Biochemist: One leucine on a target strand has three side chains of our starting nanobody gathered against it. The target is an HMA domain-containing protein from Cyanobacteriota.

Target sequence: MTLQLTRDFTIEVIDLNRVEIMTLQFKVPNMACSACGDTITKAIKAIDPVATVQTNSKTKLVEVDTQASEAEILQAITEAGYTVA

Starting nanobody: QVQLQESGGGLVAAGGSLRLSCAASGNVDSISISGWYRQAPGKERELVASISFFGRPNYADSVKGRFTISRDNAKNTVYLAMASLKPEDTAVYYCAAGTLTGISGLPLREKDVDYWGQGTQVTVSS

Backbone model:
Amino acid sequence: MTLQLTRDFTIEVIDLNRVEIMTLQFKVPNMACSACGDTITKAIKAIDPVATVQTNSKTKLVEVDTQASEAEILQAITEAGYTVA
Amino acid sequence: QVQLQESGGGLVAAGGSLRLSCAASGNVDSISISGWYRQAPGKERELVASISFFGRPNYADSVKGRFTISRDNAKNTVYLAMASLKPEDTAVYYCAAGTLTGISGLPLREKDVDYWGQGTQVTVSS
Repeated sequence: MTLQLTRDFTIEVIDLNRVEIMTLQFKVPNMACSACGDTITKAIKAIDPVATVQTNSKTKLVEVDTQASEAEILQAITEAGYTVA
Repeated sequence: QVQLQESGGGLVAAGGSLRLSCAASGNVDSISISGWYRQAPGKERELVASISFFGRPNYADSVKGRFTISRDNAKNTVYLAMASLKPEDTAVYYCAAGTLTGISGLPLREKDVDYWGQGTQVTVSS
């Protein structure tokens, strides 16, 4: 039984598809404090561990750089118990 | 509910510099993104630059490397530093602000602008 894993891994690494990172902005009205922002950040990074997330509980703003889709980000926030306006 | 007041426009020789200011008042916490549009005679209004609340800038290709957008959140003011000005930059410059509804993944689009300034004339002479 012969296994050719090295060549297959090399070929998969040369995938020419460009990864698109998008900046998403939205409001979360029930983000009351910085701890809420930390929870939202954790939920997003569970979907995309390399995402960058900024939150401000006074303005209710969240800004995300992510490879994940808008729908995935919305679902993660909603499942964490937060509303996107 | 938000008022935008521009200043800093004027007449300048080619190669010169100007800094535009846009002071926001009223319900300023509602502003999520700000920017500058411009309209030359006979042309459609076009985005020059935008900046998010968290300071992420975006520029039109025609101004990259010459213009810098910035914001001062303590003063609720957005600035456009314009250097190496060309006659083609001659236009009325409008401050613009958006408040977001839903998720936005793009630079400040004209349809998403909720508040406009009155405009300030920039004239670049050769």

How do they meet?

Structural biologist: That leucine is target L61, touched by binder S32, F53 and F54, numbering sequentially rather than by an antibody scheme. CDR3 runs along target strand residues L24 to K27. All structures and binding outcomes here are computational estimates, and none has been measured.

Biochemist: Do I31M, S32M and S52N leave the nanobody binding better or worse?

Structural biologist: Far worse, by prediction. Originally, binder I31 grazes target L61, S32 rests against it, and S52 hydrogen-bonds to target E63. The longer replacements may crowd the interface, but there is no reliable pose to inspect. The start remains our baseline, the best design so far.

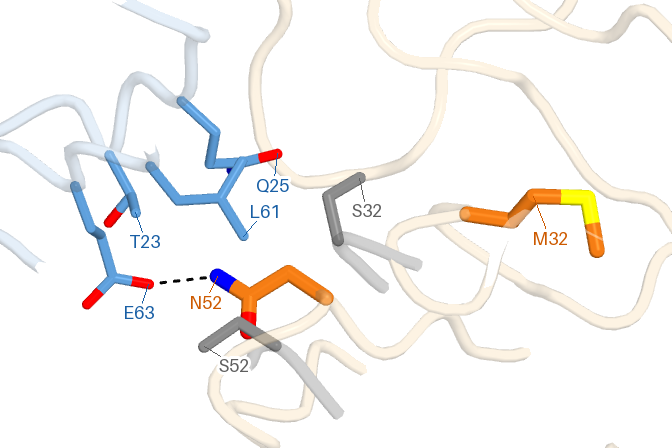
Binder S52N and S32M near target Q25, L61 and E63, with old side chains gray, new ones orange and target residues blue. Throughout, dashed lines are the polar contacts of just the one model drawn; some don't hold up in repeat predictions, and the text doesn't count them.

Biochemist: How is binding affected by S52G, I103G and S104V?

Structural biologist: Very negatively in the model, which cannot place this design with confidence. The glycines remove the hydroxyl that bonds to target E63 and the side chain lying against target L24, F26 and E70. Either loss could matter.

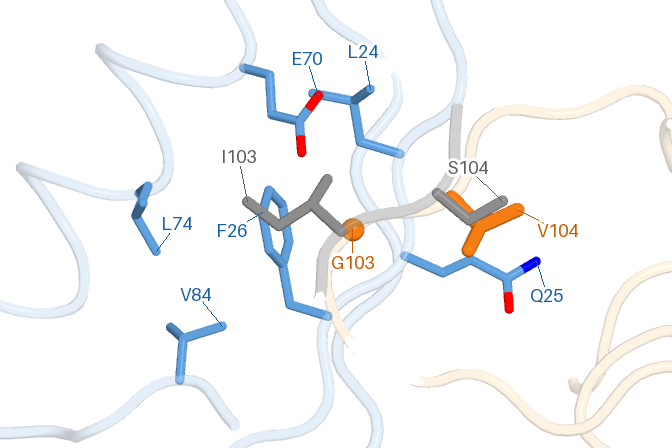
Binder I103G and S104V near target L24, Q25, F26 and E70.

Biochemist: What would you anticipate from F53Y, R56K and I103V?

Structural biologist: A predicted improvement. In CDR2, Y53 keeps the ring's packing and adds a hydrogen bond to target N56, while binder K56 preserves the salt bridge to target D65. Binder V103 adds target L74 to its contacts. The new hydroxyl plausibly helps, though no edit is isolated. All three enter the baseline.

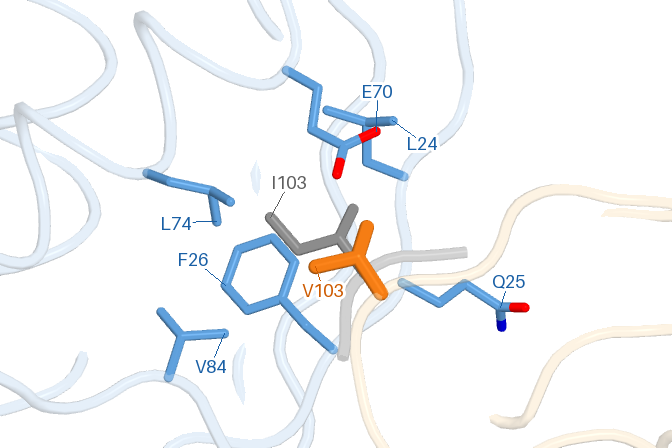
Binder I103V near target L24, F26, E70 and L74.

Biochemist: Do G105N and P107R in CDR3 hurt or help?

Structural biologist: They are predicted to help, and both are kept. N105 makes a backbone hydrogen bond with target T23, which glycine only brushes; R107, like the proline, has no lasting contact. Binder S32 and G102 gain bonds to target Q25, while binder L100 and V103 lose some packing. The loop seems to trade packing for strand pairing.

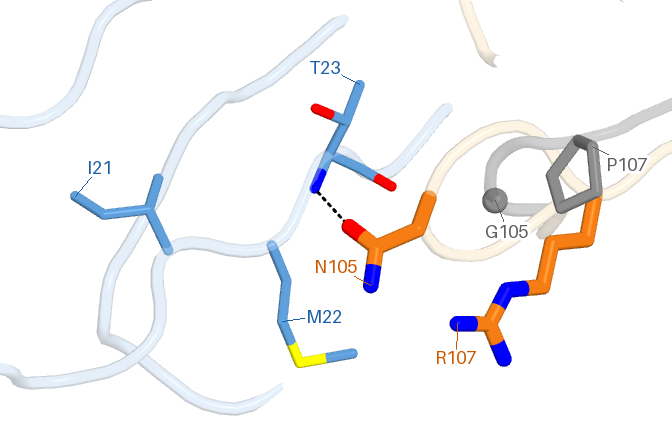
Binder G105N and P107R near target I21, M22 and T23.

Biochemist: Do I31R and L106E bring stronger binding than the baseline?

Structural biologist: No, predicted binding weakens sharply. Binder position 31 still only grazes target L61, but E106 largely gives up leucine's contact with target T23. Binder S32 and T99 also lose their bonds to that strand, so the new charges may unsettle the loops.

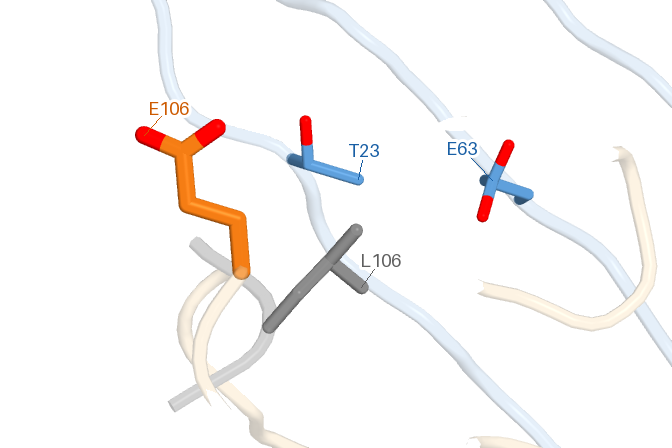
Binder L106E near target T23 and E63.

Biochemist: Is binding better or worse with S52Y, F54Q and V103F?

Structural biologist: Much worse, as computed, with no trustworthy pose. In the baseline, binder F54 lies across target Q54, T55, N56, L61 and E63. Glutamine probably cannot replace that broad ring, and the two new aromatics may not fit.

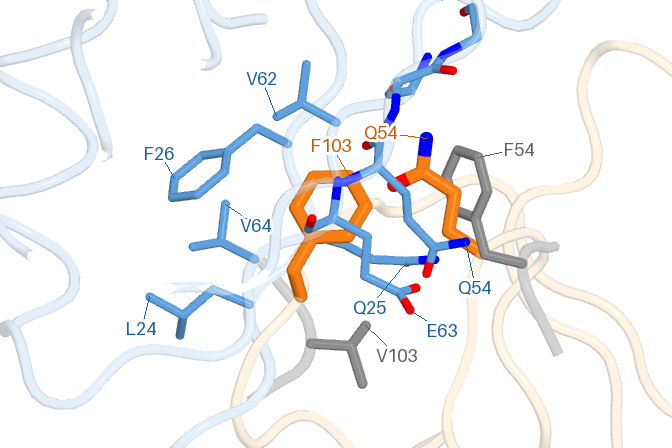
Binder F54Q and V103F, laid onto the earlier design's pose, near target Q25, Q54, L61 and E63.

Biochemist: What do K56R, T101V and N105G do to binding?

Structural biologist: They reduce it in the model. Binder R56 adds a salt bridge to target E63 and a hydrogen bond to target Q54, and binder V101 adds contact with target Q25. However, binder positions 105 and 102 lose their backbone bonds to target T23 and Q25. That pairing may outweigh the added contacts.

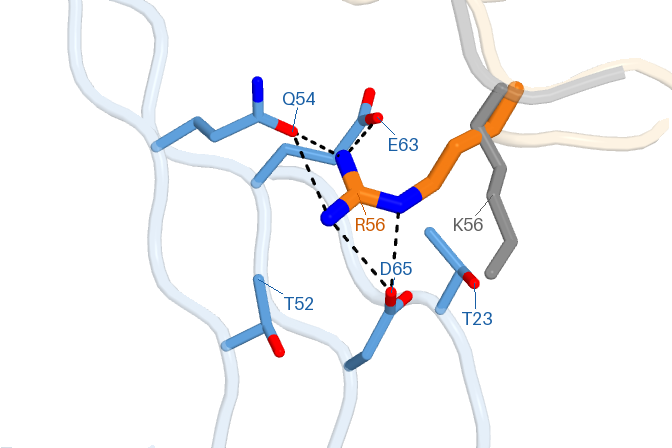
Binder K56R near target T23, Q54, E63 and D65.

Biochemist: What would you expect from D29Q, F54R and L106H?

Structural biologist: A steep predicted decline, leaving the placement uncertain. In the baseline, these binder residues rest on target K58, the L61 patch and T23, respectively. A flexible, charged arginine may be a poor substitute for the phenyl ring.

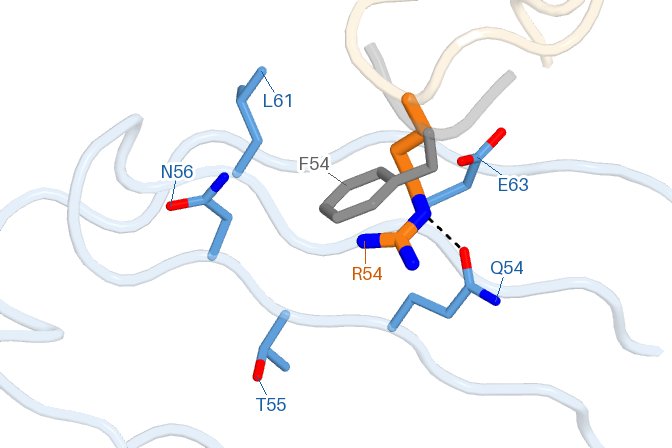
Binder F54R near target Q54, N56, L61 and E63.

Biochemist: Say whether D29N, S104R and L106G hurt or help.

Structural biologist: They help greatly, by prediction, and join the baseline. Binder S104 hardly reaches the target, whereas R104 forms a salt bridge with E70 on a target helix. Binder V103 now pairs its backbone with target Q25, and binder T101 meets target A85. In exchange, binder N29 and G106 make less contact, and binder K56 loses its bridge to target D65. Arginine may anchor the loop while glycine lets it settle, but their shares are unresolved.

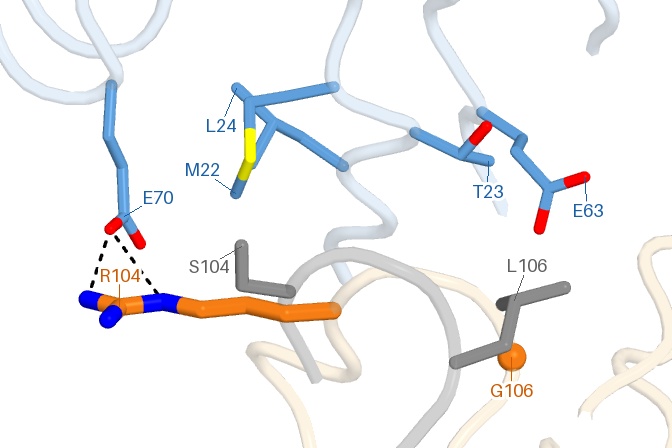
Binder S104R and L106G near target M22, T23, L24 and E70.

Biochemist: Do S32H, F54L and V103L strengthen binding?

Structural biologist: No, modelled binding falls a long way, and no dependable pose emerges. Binder S32 and V103 both bond through the backbone to target Q25, where larger side chains might interfere. Leucine at binder 54 stays hydrophobic but lacks the flat aromatic face.

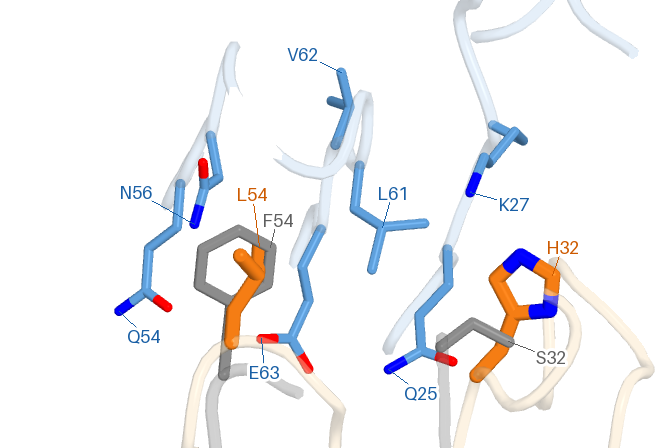
Binder F54L and S32H near target Q25, N56, L61 and E63.

Biochemist: Do S52W, V103Q and N105M leave binding better or worse?

Structural biologist: Far worse, the model suggests. Binder W52 finds target Q25, binder Q103 finds target E70, and binder M105 lies on target T23 and Q25. Yet all three positions lose their hydrogen bonds, as do binder S32, T99 and T101. New packing apparently cannot replace that network.

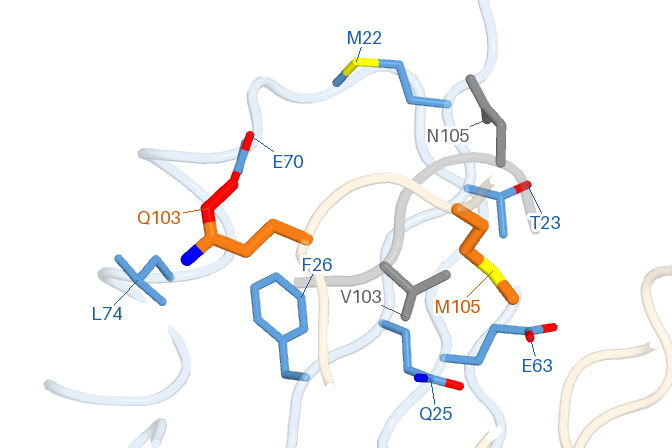
Binder N105M and V103Q near target M22, T23, Q25 and E70.

Biochemist: How does binding respond to S52G, Y53F and V103I?

Structural biologist: Negatively, in the prediction. Binder I103 keeps valine's contacts and F53 keeps the ring's packing. Two hydroxyls disappear, though, along with their bonds to target E63 and N56, which could explain the decline.

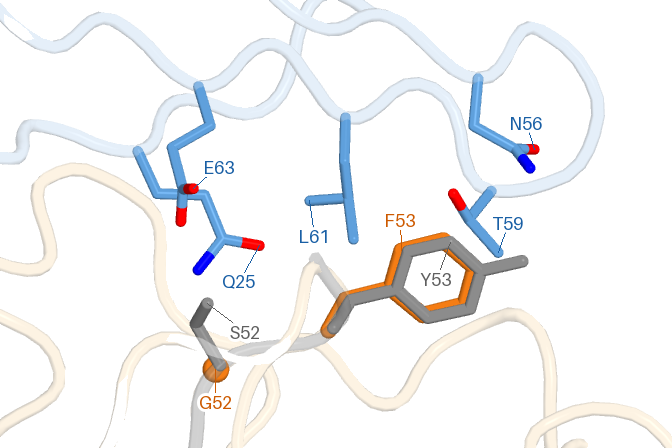
Binder Y53F and S52G near target N56, T59, L61 and E63.

Biochemist: What outcome would you anticipate for S52N, F54N and R104G?

Structural biologist: A large computed decline, without a credible pose. This design alters the serine that bonds to target E63, removes the ring over target L61 and deletes the charge facing target E70. Any of these could contribute.

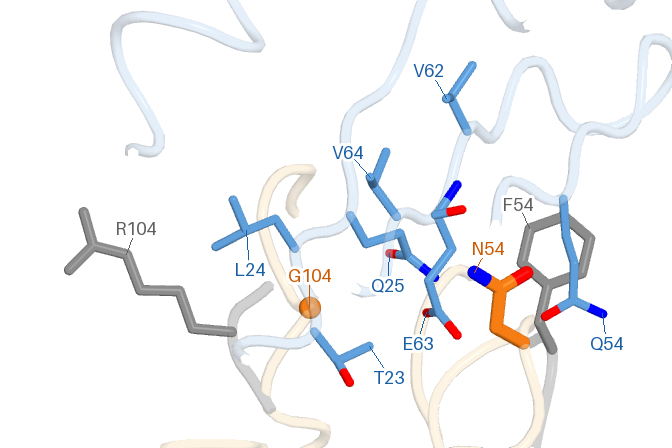
Binder F54N and R104G, laid onto the earlier design's pose, near target T23, Q25, Q54 and E63.

Biochemist: Would S30N, S52D and F54A help or hurt?

Structural biologist: They are expected to hurt badly, and the binder's position becomes unclear. Baseline S30 bonds through its backbone to target K27, which asparagine could in principle do too. More suspect are an aspartate beside the negative target E63 and an alanine replacing the ring.

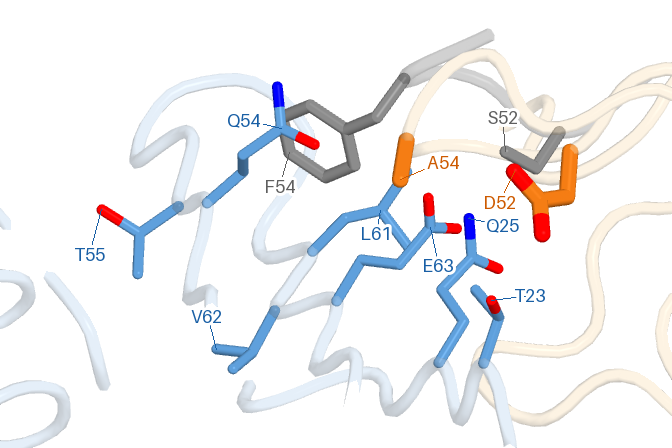
Binder F54A and S52D, laid onto the earlier design's pose, near target Q54, L61 and E63.

Biochemist: Do F54G and L100F give stronger binding?

Structural biologist: No, predicted binding is much weaker, with no convincing pose. Binder L100 only skims target Q25 and K27. A ring there could be disruptive, or simply fail to offset losing the one over target L61.

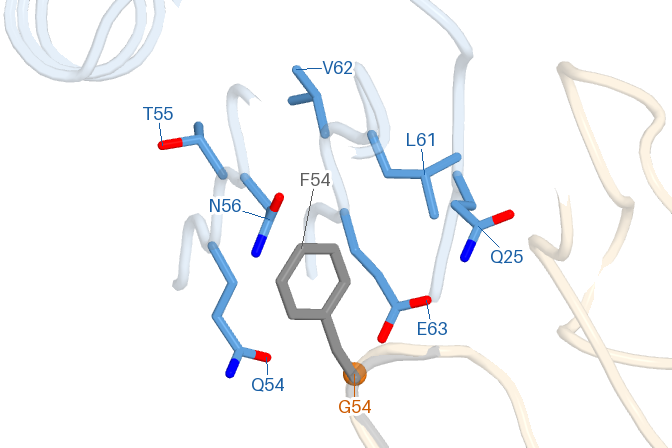
Binder F54G, laid onto the earlier design's pose, near target Q54, N56, L61 and E63.

Biochemist: Better or worse with N29D, Y53F and V103I?

Structural biologist: Much worse, as modelled. Binder D29 gains a salt bridge to target K58, and binder K56 regains its bridge to target D65. Against that, binder F53 cannot bond to target N56, and binder I103 keeps its backbone bond to target Q25 but loses the packing. These small changes don't fully explain so large a drop.

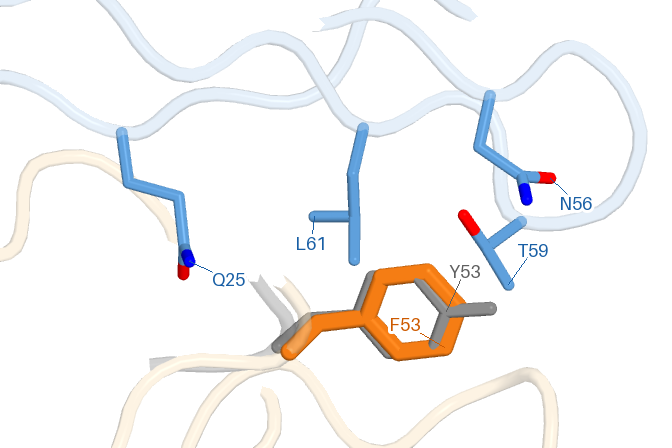
Binder Y53F near target Q25, N56, T59 and L61.

Biochemist: How is binding affected by T99D and V103H?

Structural biologist: Very negatively, by prediction. Binder D99 forms a salt bridge with target K27, and binder H103 packs against target F26 and hydrogen-bonds to target E70. Both positions surrender their backbone bonds to the strand, and binder S30, S32 and T101 lose bonds there too. Attractive side-chain partners may pull the loop out of alignment.

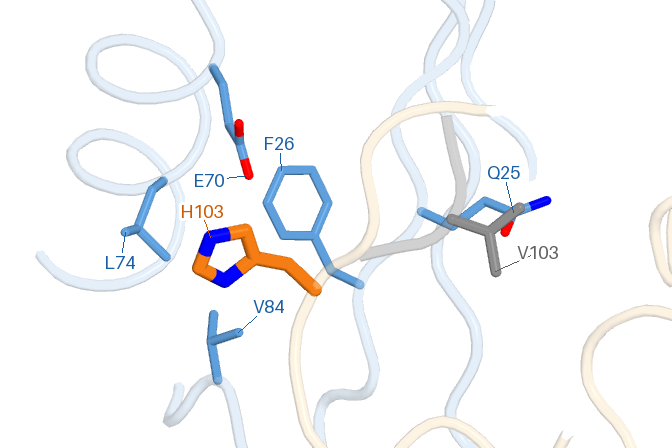
Binder V103H near target Q25, F26 and E70, with the old binder laid onto the new pose.

Biochemist: What would you expect of Y53F with N105S?

Structural biologist: A large predicted decline. Binder F53 again lacks the bond to target N56. Binder N105 rests on target M22 and bonds to the backbone of target T23 through both backbone and side chain, whereas serine scarcely reaches it. Bonds to target K27 are lost too, suggesting that asparagine helps secure the loop.

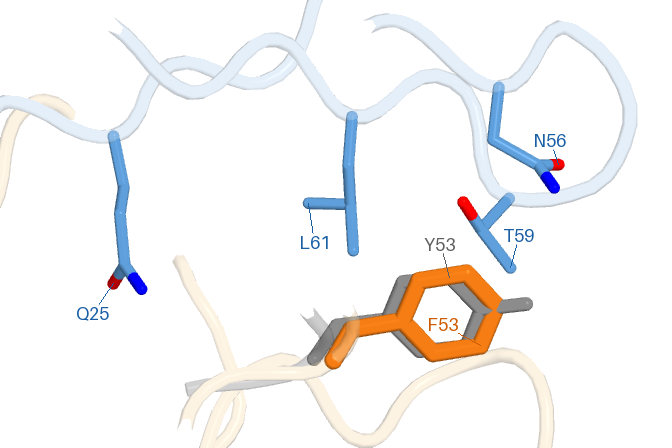
Binder Y53F beside target N56, T59 and L61.

Biochemist: Do S52T, F54M and G102N hurt or help?

Structural biologist: They hurt severely in the model, which finds no reliable pose. Binder G102 pairs with the backbone of target Q25, where a side chain may not fit. Threonine adds a branch near target E63, and methionine lacks the ring that covers target L61. The causes cannot be separated.

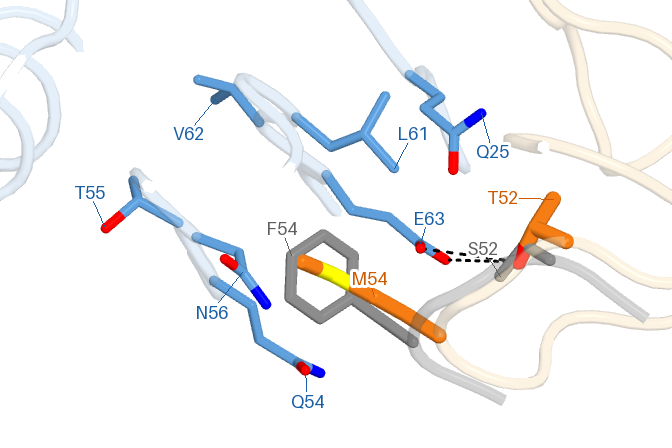
Binder F54M and S52T near target Q54, N56, L61 and E63.

Biochemist: Which design comes out best overall?

Structural biologist: The one carrying D29N, F53Y, R56K, I103V, S104R, G105N, L106G and P107R. It is predicted to bind far better than the start, with a confidently modelled interface.

Its sequence: QVQLQESGGGLVAAGGSLRLSCAASGNVNSISISGWYRQAPGKERELVASISYFGKPNYADSVKGRFTISRDNAKNTVYLAMASLKPEDTAVYYCAAGTLTGVRNGRLREKDVDYWGQGTQVTVSS

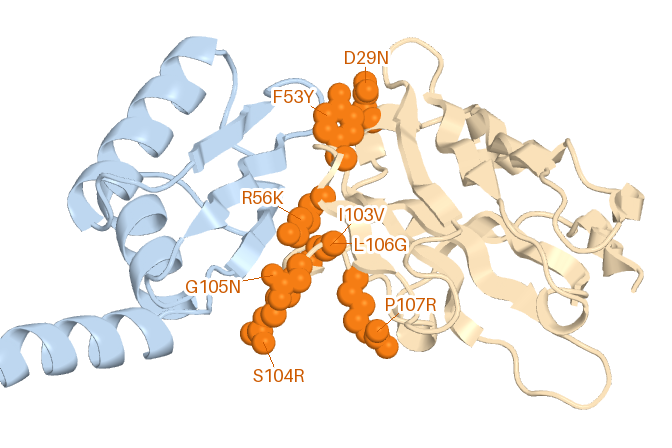
The whole final complex, with the target pale blue, the binder pale orange and side chains that differ from the start as orange spheres.

Biochemist: So what does this target want from a binder?

Structural biologist: The predictions favor two CDR2 aromatics over target L61: binder F54, and binder Y53 with its hydroxyl reaching target N56. Beside them, the small, polar binder S52 suits target E63. Every design replacing F54 loses a reliable pose, although edits always come in groups, so individual roles remain inferences.

They also favor hydrogen bonds along target T23, Q25 and K27. The binder supplies these through compact residues, namely S30, S32, T99, T101, G102 and V103, and through N105 with its side-chain amide. Binder R104 adds a positive charge opposite target E70.

Avoid removing the CDR2 rings or hydroxyls, putting bulk at binder 32, 52 or 103, or gaining side-chain contacts at the expense of strand pairing. Several designs add salt bridges and are still predicted to bind worse.